# A nanobody against 6-carboxy-5,6,7,8-tetrahydropterin synthase

A surface that mixes acidic side chains, exposed backbone and small hydrophobic patches poses a chemical problem: a binder has to cover the nonpolar parts while replacing the water it strips from the polar ones. The site here, on 6-carboxy-5,6,7,8-tetrahydropterin synthase from Jeotgalicoccus, spanned a helix, the loop after it and a stretch near the C-terminus. All structures and outcomes below are computed predictions, not measurements, and would need confirming by experiment.

Target sequence: MNINDVKPPAEFKYFEEQVTIHKHFSFICDNRIFFSNTAFKDLKNHHYSFSIEISSPVNALGLATDFHLIDKIYDEEIGIKLDNCLLNETLPEMNTTAENISYWLFEELSARLPENDVLLKVTLYENPRQGVTITKQMTLHKFT

Starting nanobody (VHH): EVQLVESGGGLVQAGGSLRLSCVASGIILELYKIAWYRQPPGNERDWVATIYRDTTRYADSVKGRFTVSRDNAKNTLYLQMNSLEPEDTATYYCWDVWEMIWGQGTLVTVSS

This is the structural model for those sequences.
């Protein structure tokens, strides 16, 4: 059998549960990070990457949320504030640490993802060896 | 136990206004992503609007006519519906996106 001979199945639905889908993104930016009112470090043309995990229902065709829709949300609404930007200028007034950027990513994605999807976690890598994770559970305790 | 209870539905003439309420217990609405859906008679549920923190989003069919708001002290979500059309006739539900919990719904009928 050649791949070109493959026909649609008689039944598309096989799995009727949630799946966790994953996406990975990267951006290059400038960023000043403060350790006190007088101590800071400057990151120039610095590479960040992050991954997200989304709980998504599988539809009647056997598909979870389209990865291209997630790419579009990032490209149009989130990455425009990150890639080739000075983070201190484009992000909220805060110390632009990996911790705060991770939380910001979580909030922005949660606000914009499709209504059937649940953002479970964001992991931001400051470099290949170091990262910070924000989970949905952590955001439910901001009042303590 | 998480519960969502909608109210404020009724019969209204086309061009009229109505305000729906969704009272929550078992969660703090400010921390959760909550949506309004509607189910027209004999049809599937359609997304209407979503609120998360201070961000609101609306379906194109209701933009400019419907407004979502939240009263944190009362743990209550509102849907203000203006310029109602017969096509807005449906049972309206609030939906907790993260807990996957529906309310019981409140019926809105818009007469021509």
């Amino acid at each position: 059998m050649n791949i070109n001979d493959v026909k649609p199945p008689a039944e598309f639905k096989y799995f009727e549960e949630q799946v966790t889908i994953h996406k990975h993104f990267s951006f290059i930016c400038d960023n000043r990070i403060f350790f006190s009112n007088t101590a800071f470090k400057d990151l120039k043309n610095h590479h960040y990457s992050f991954s997200i995990e989304i709980s998504s229902p599988v539809n009647a065709l056997g598909l979870a949320t389209d990865f291209h829709l997630i790419d579009k949300i990032y490209d149009e609404e989130i990455g425009i504030k990150l890639d080739n930007c000075l983070l201190n200028e484009t992000l909220p007034e805060m110390n632009t640490t990996a911790e705060n950027i991770s939380y910001w990513l979580f909030e922005e994605l949660s606000a914009r993802l499709p209504e059937n999807d649940v953002l479970l976690k964001v992991t931001l890598y400051e470099n290949p060896r170091q990262g910070v994770t924000i989970t949905k559970q952590m955001t439910l305790h901001k009042f303590t | 136990e998480v519960q969502l209870v909608e109210s404020g539905g009724g019969l209204v003439q086309a061009g009229g206004s109505l305000r729906l309420s969704c009272v929550a217990s078992g969660i703090i609405l400010e921390l959760y992503k909550i949506a309004w859906y509607r189910q027209p008679p004999g049809n599937e549920r359609d997304w209407v609007a979503t609120i998360y923190r201070d961000t609101t989003r609306y379906a194109d069919s209701v933009k400019g006519r419907f407004t979502v708001s939240r009263d944190n002290a009362k743990n209550t979500l509102y849907l203000q519906m203006n310029s109602l059309e017969p096509e807005d006739t449906a049972t309206y539900y609030c939906w907790d996106v993260w807990e996957m919990i529906w309310g019981q719904g409140t019926l809105v009928t818009v007469s021509s």

Numbering runs sequentially along each chain, without an antibody scheme. In the starting model, the binder's CDR2 lay against the target helix bearing Glu107, Ser110 and Ala111, while CDR1 and CDR3 met at target Leu140. Each variant was built on and compared with the working design, the best one up to that point.

## CDR2 and CDR3 along the helix and loop

Y52L, in CDR2, ranked far lower than the starting design. The binder's Tyr52 had rested against target Glu107, Ser110 and Ala111 and hydrogen-bonded to Glu107. With leucine, the complex could not be modelled reliably. A branched aliphatic side chain probably covered this helix face less well than a flat ring.

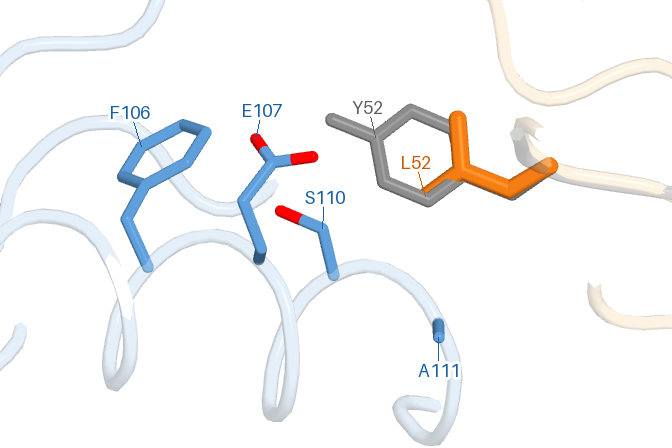
Y52L overlaid on the earlier pose, with the old side chain in gray, the new one in orange and target Phe106, Glu107, Ser110 and Ala111 in blue. Here and below, any dashes link polar atoms that lie close in one sampled model; some don't hold up in repeat predictions, and the text doesn't count them.

R57S, further along CDR2, was strongly disfavored by the calculation. The binder's Arg57 had only grazed target Ala111, yet the serine variant had no dependable placement. So slight a contact did not explain the result, although losing a positive charge near an acidic surface may have mattered.

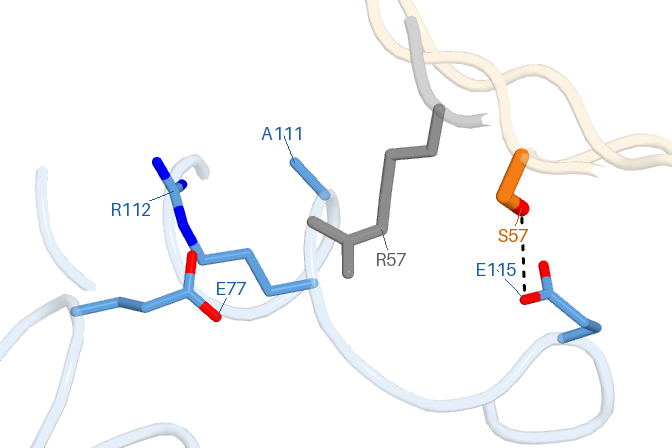
R57S with target Glu77, Ala111, Arg112 and Glu115.

With V97R in CDR3, the modelled interaction got much weaker. The binder's Val97 had brushed target Glu115, Asp117 and Val118, and the variant gave no trustworthy pose. Arginine might seem to suit those acidic neighbors, but there may have been too little room for it.

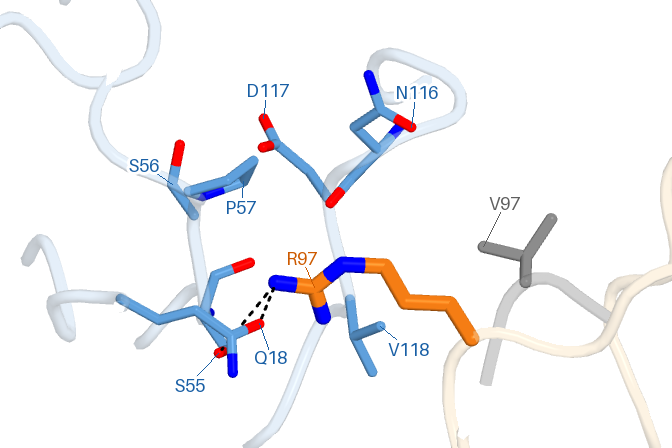
V97R with target residues including Asn116, Asp117 and Val118.

Y52L/V97D also ranked far lower, and its binding geometry was uncertain. It took the binder's ring away from the target helix and put a negative charge where valine had approached target Glu115 and Asp117. Repulsion was plausible, but Y52L had been very costly alone, so the aspartate's share was unknown.

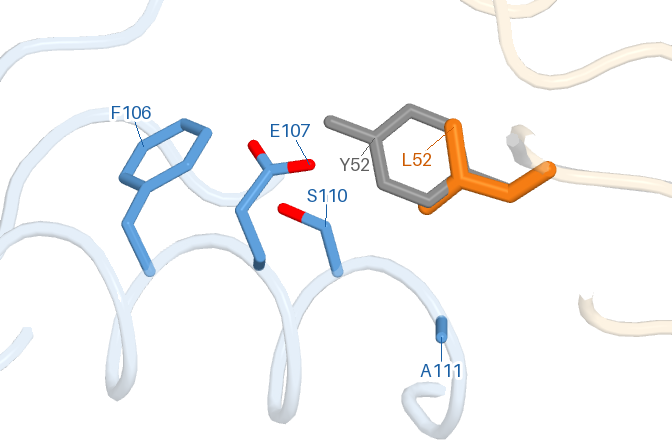
The Y52L swap overlaid on the earlier pose, beside target Phe106, Glu107, Ser110 and Ala111.

## The base of CDR1

I34M ranked higher and was carried into the working design. Neither isoleucine nor methionine at binder position 34 kept a lasting contact with the target, so direct contacts offered no explanation. This position usually points into a nanobody's core, where a more flexible side chain could have adjusted the seating of the loops.

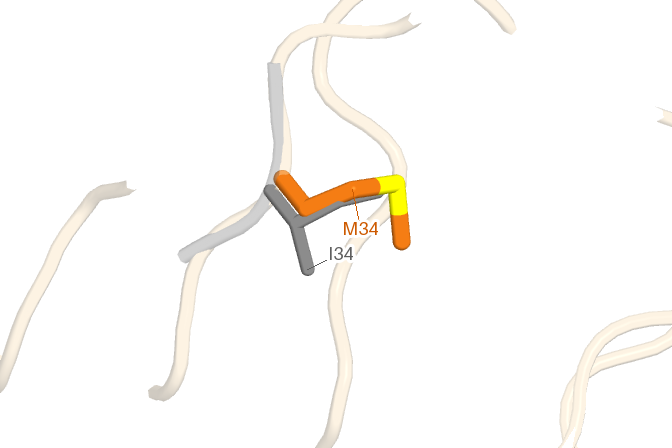
I34M, with no target residue near enough to be drawn.

## CDR2 and the target's glutamates

T50Y/R57Y was heavily disfavored by the calculation. The binder's Thr50 had pressed against target Glu115 and hydrogen-bonded to it, and in the working design Arg57 now formed a salt bridge to the same glutamate. No reliable complex emerged with the tyrosines. They may have crowded the glutamate while depriving it of a countercharge, but their effects could not be separated.

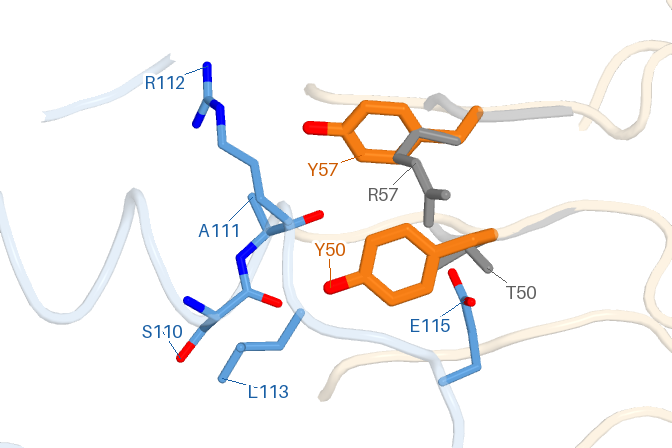
T50Y/R57Y overlaid on the earlier pose, with target Ser110, Ala111, Arg112, Leu113 and Glu115.

Y52L/T55Y made the modelled interaction much weaker. The binder's Thr55 and Tyr52 had both rested on target Ala111, and changing the two left the pose unresolved. A ring at position 55 evidently did not make up for the one removed from 52, though T55Y was not tested alone.

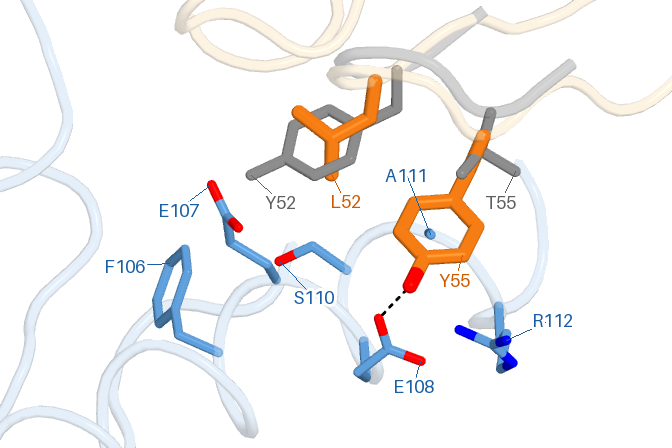
Y52L/T55Y with target residues including Glu107, Ser110 and Ala111.

R53Y ranked far below the working design. The binder's Arg53 had lain against target Glu107 and formed a salt bridge with it, whereas the tyrosine variant could not be placed with confidence. Tyrosine can donate a hydrogen bond but carries no positive charge, which suggested that charge pairing mattered here.

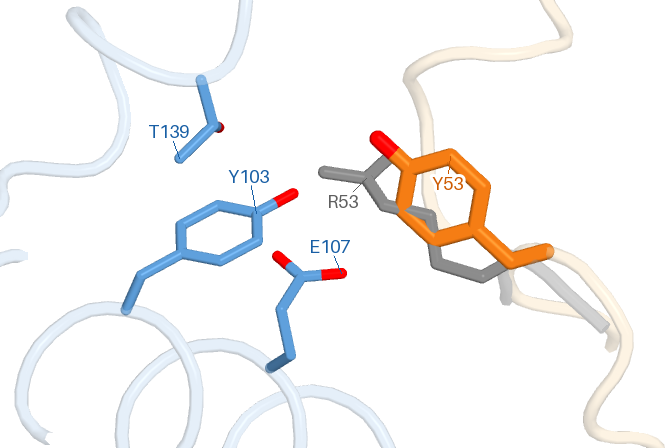
R53Y overlaid on the earlier pose, near target Tyr103, Glu107 and Thr139.

Y52E was strongly disfavored as well. The tyrosine's contacts with target Glu107, Ser110 and Ala111 gave way to an uncertain pose. Besides removing the ring, the swap would have brought a carboxylate close to Glu107, probably adding repulsion to the loss of packing.

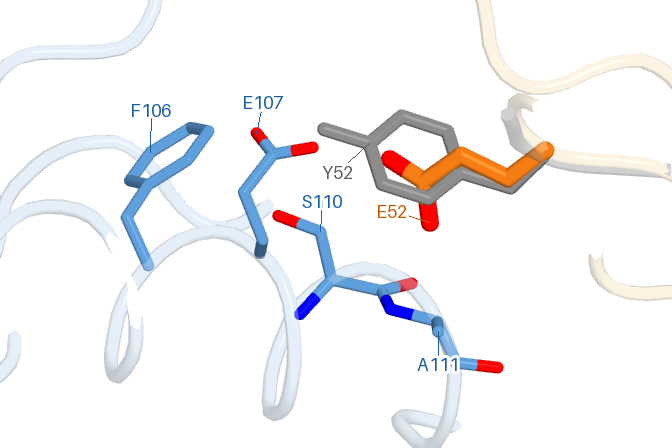
Y52E overlaid on the earlier pose, facing target Phe106, Glu107, Ser110 and Ala111.

## CDR1 and the target's C-terminal stretch

Y32H was favored by the calculation and joined I34M in the working design. The binder's Tyr32 had leaned on target Leu140, which the smaller histidine only skimmed. Elsewhere, binder Leu31 gained contact with target His141, and binder Trp95 gained a hydrogen bond to the backbone of target Glu115. Binder Trp98 left target Phe106 and Leu140 and picked up Ser110. The benefit may therefore have come from the surrounding interface settling differently around a smaller ring.

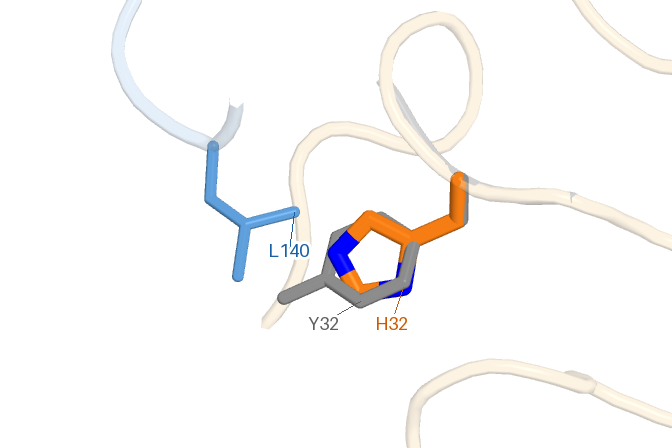
Y32H beside target Leu140.

## The target helix and its end

With Y52D, the modelled interaction became far weaker. The binder's Tyr52 had still covered target Glu107, Ser110 and Ala111, and aspartate yielded no credible pose. Short and acidic, it probably could neither span that surface nor sit comfortably beside Glu107.

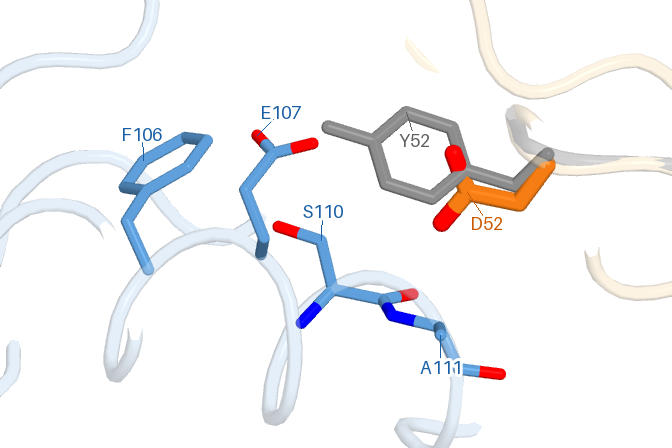
Y52D overlaid on the earlier pose, with target Phe106, Glu107, Ser110 and Ala111.

R57Y on its own ranked much lower. The new tyrosine lay against target Ala111 and hydrogen-bonded to its backbone, but the arginine's salt bridge to target Glu115 was gone. The binder also lost the hydrogen bond from Trp95 to that glutamate's backbone, the packing of Val97 against it, and the contact of Met100 with target Gln18. New contacts on the helix apparently did not repay a looser hold on the acidic loop.

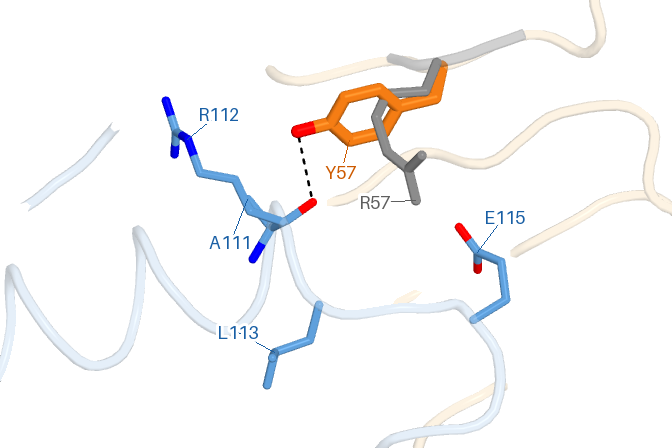
R57Y with target Ala111, Arg112, Leu113 and Glu115.

The CDR1 swap K33Y was sharply disfavored. The binder's Lys33 had donated hydrogen bonds to the backbone of target Ser110 and Leu113, and with tyrosine no convincing arrangement was found. Free carbonyls at the end of a helix suit a flexible, positively charged donor, a role that a rigid, neutral ring was unlikely to fill.

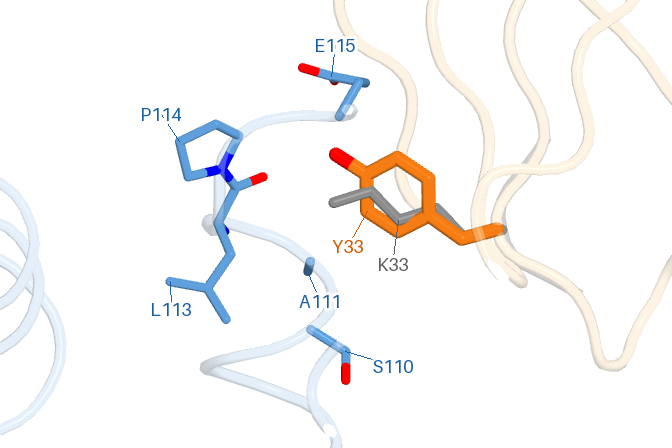
K33Y with target Ser110, Ala111, Leu113, Pro114 and Glu115.

Y52Q, in CDR2, ranked far lower. Glutamine could in principle have replaced the tyrosine's hydrogen bond to target Glu107 without adding charge, yet the pose was again undetermined. Together with the leucine and acidic variants, this pointed to the aromatic ring as the likely requirement.

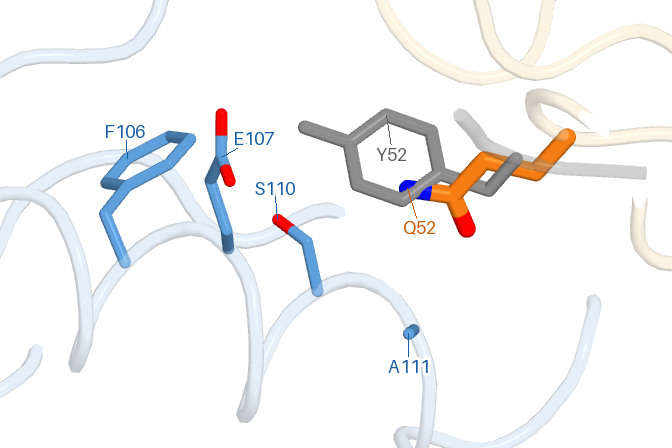
Y52Q beside target Phe106, Glu107, Ser110 and Ala111.

## CDR3 and the hydrophobic patch

W98F/M100Q made the modelled interaction stronger, and both swaps were kept. The binder's Trp98 had contacted target Ser110, Val118 and Lys136. Phe98 gave up Val118 but reached target Phe106 and Leu140, retaining the other contacts and the hydrogen bond from its own backbone to Lys136. Binder Gln100 stayed against target Val118 without the methionine's contact with target Gln18.

In CDR2, Arg53 gained a hydrogen bond to target Tyr103, while Tyr52 lost its bond to target Glu107. The smaller ring at position 98 may have fitted the patch better, but neither swap was tested alone, so the credit belonged to the pair.

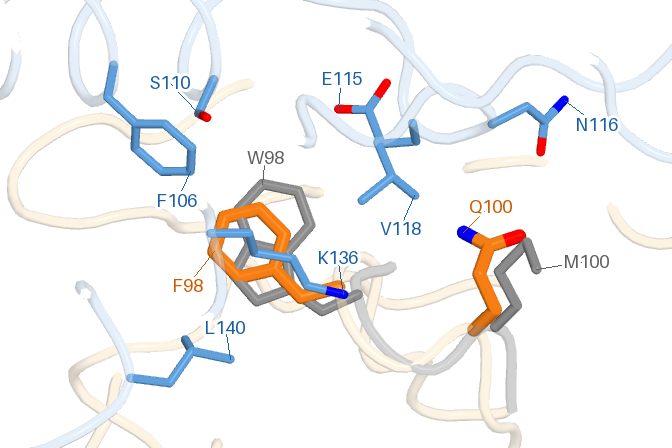
W98F/M100Q with target residues including Phe106, Ser110, Val118, Lys136 and Leu140.

## The interface as a whole

The best design overall carried Y32H/I34M/W98F/M100Q. It ranked far higher than the start, and its interface was predicted with confidence.

Final sequence: EVQLVESGGGLVQAGGSLRLSCVASGIILELHKMAWYRQPPGNERDWVATIYRDTTRYADSVKGRFTVSRDNAKNTLYLQMNSLEPEDTATYYCWDVFEQIWGQGTLVTVSS

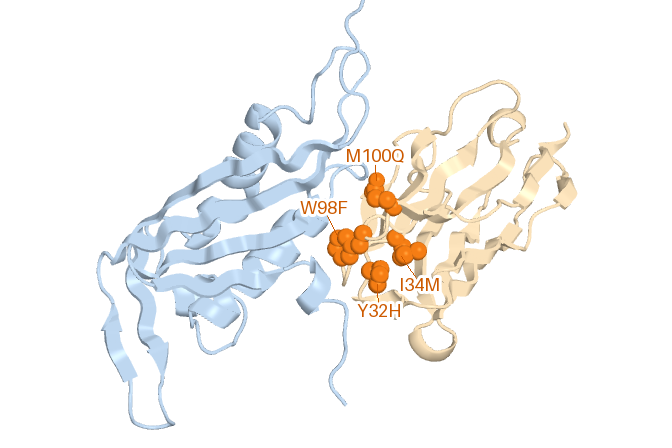
The whole final complex, with the target in pale blue, the binder in pale orange and the side chains changed from the start as orange spheres.

The predictions favored a binder that met the target's polar groups with positive charges and hydrogen-bond donors. Binder Arg53 paired with target Glu107, binder Arg57 and the compact Thr50 held target Glu115, and binder Lys33 engaged the backbone at the helix end. They also favored tyrosine at binder position 52, apparently more for its ring than for its hydrogen bond, which the best design lacked.

Around that core, the calculation preferred histidine at binder position 32, methionine at 34, and phenylalanine at 98 together with glutamine at 100. In that arrangement, binder Leu31, His32 and Phe98 gathered around target Leu140, while the binder's small Val97 lay against target Glu115. The predictions argued against aliphatic, amide or acidic side chains at binder position 52, arginine at 97, serine at 57, and tyrosine in place of the basic residues at 33, 53 or 57.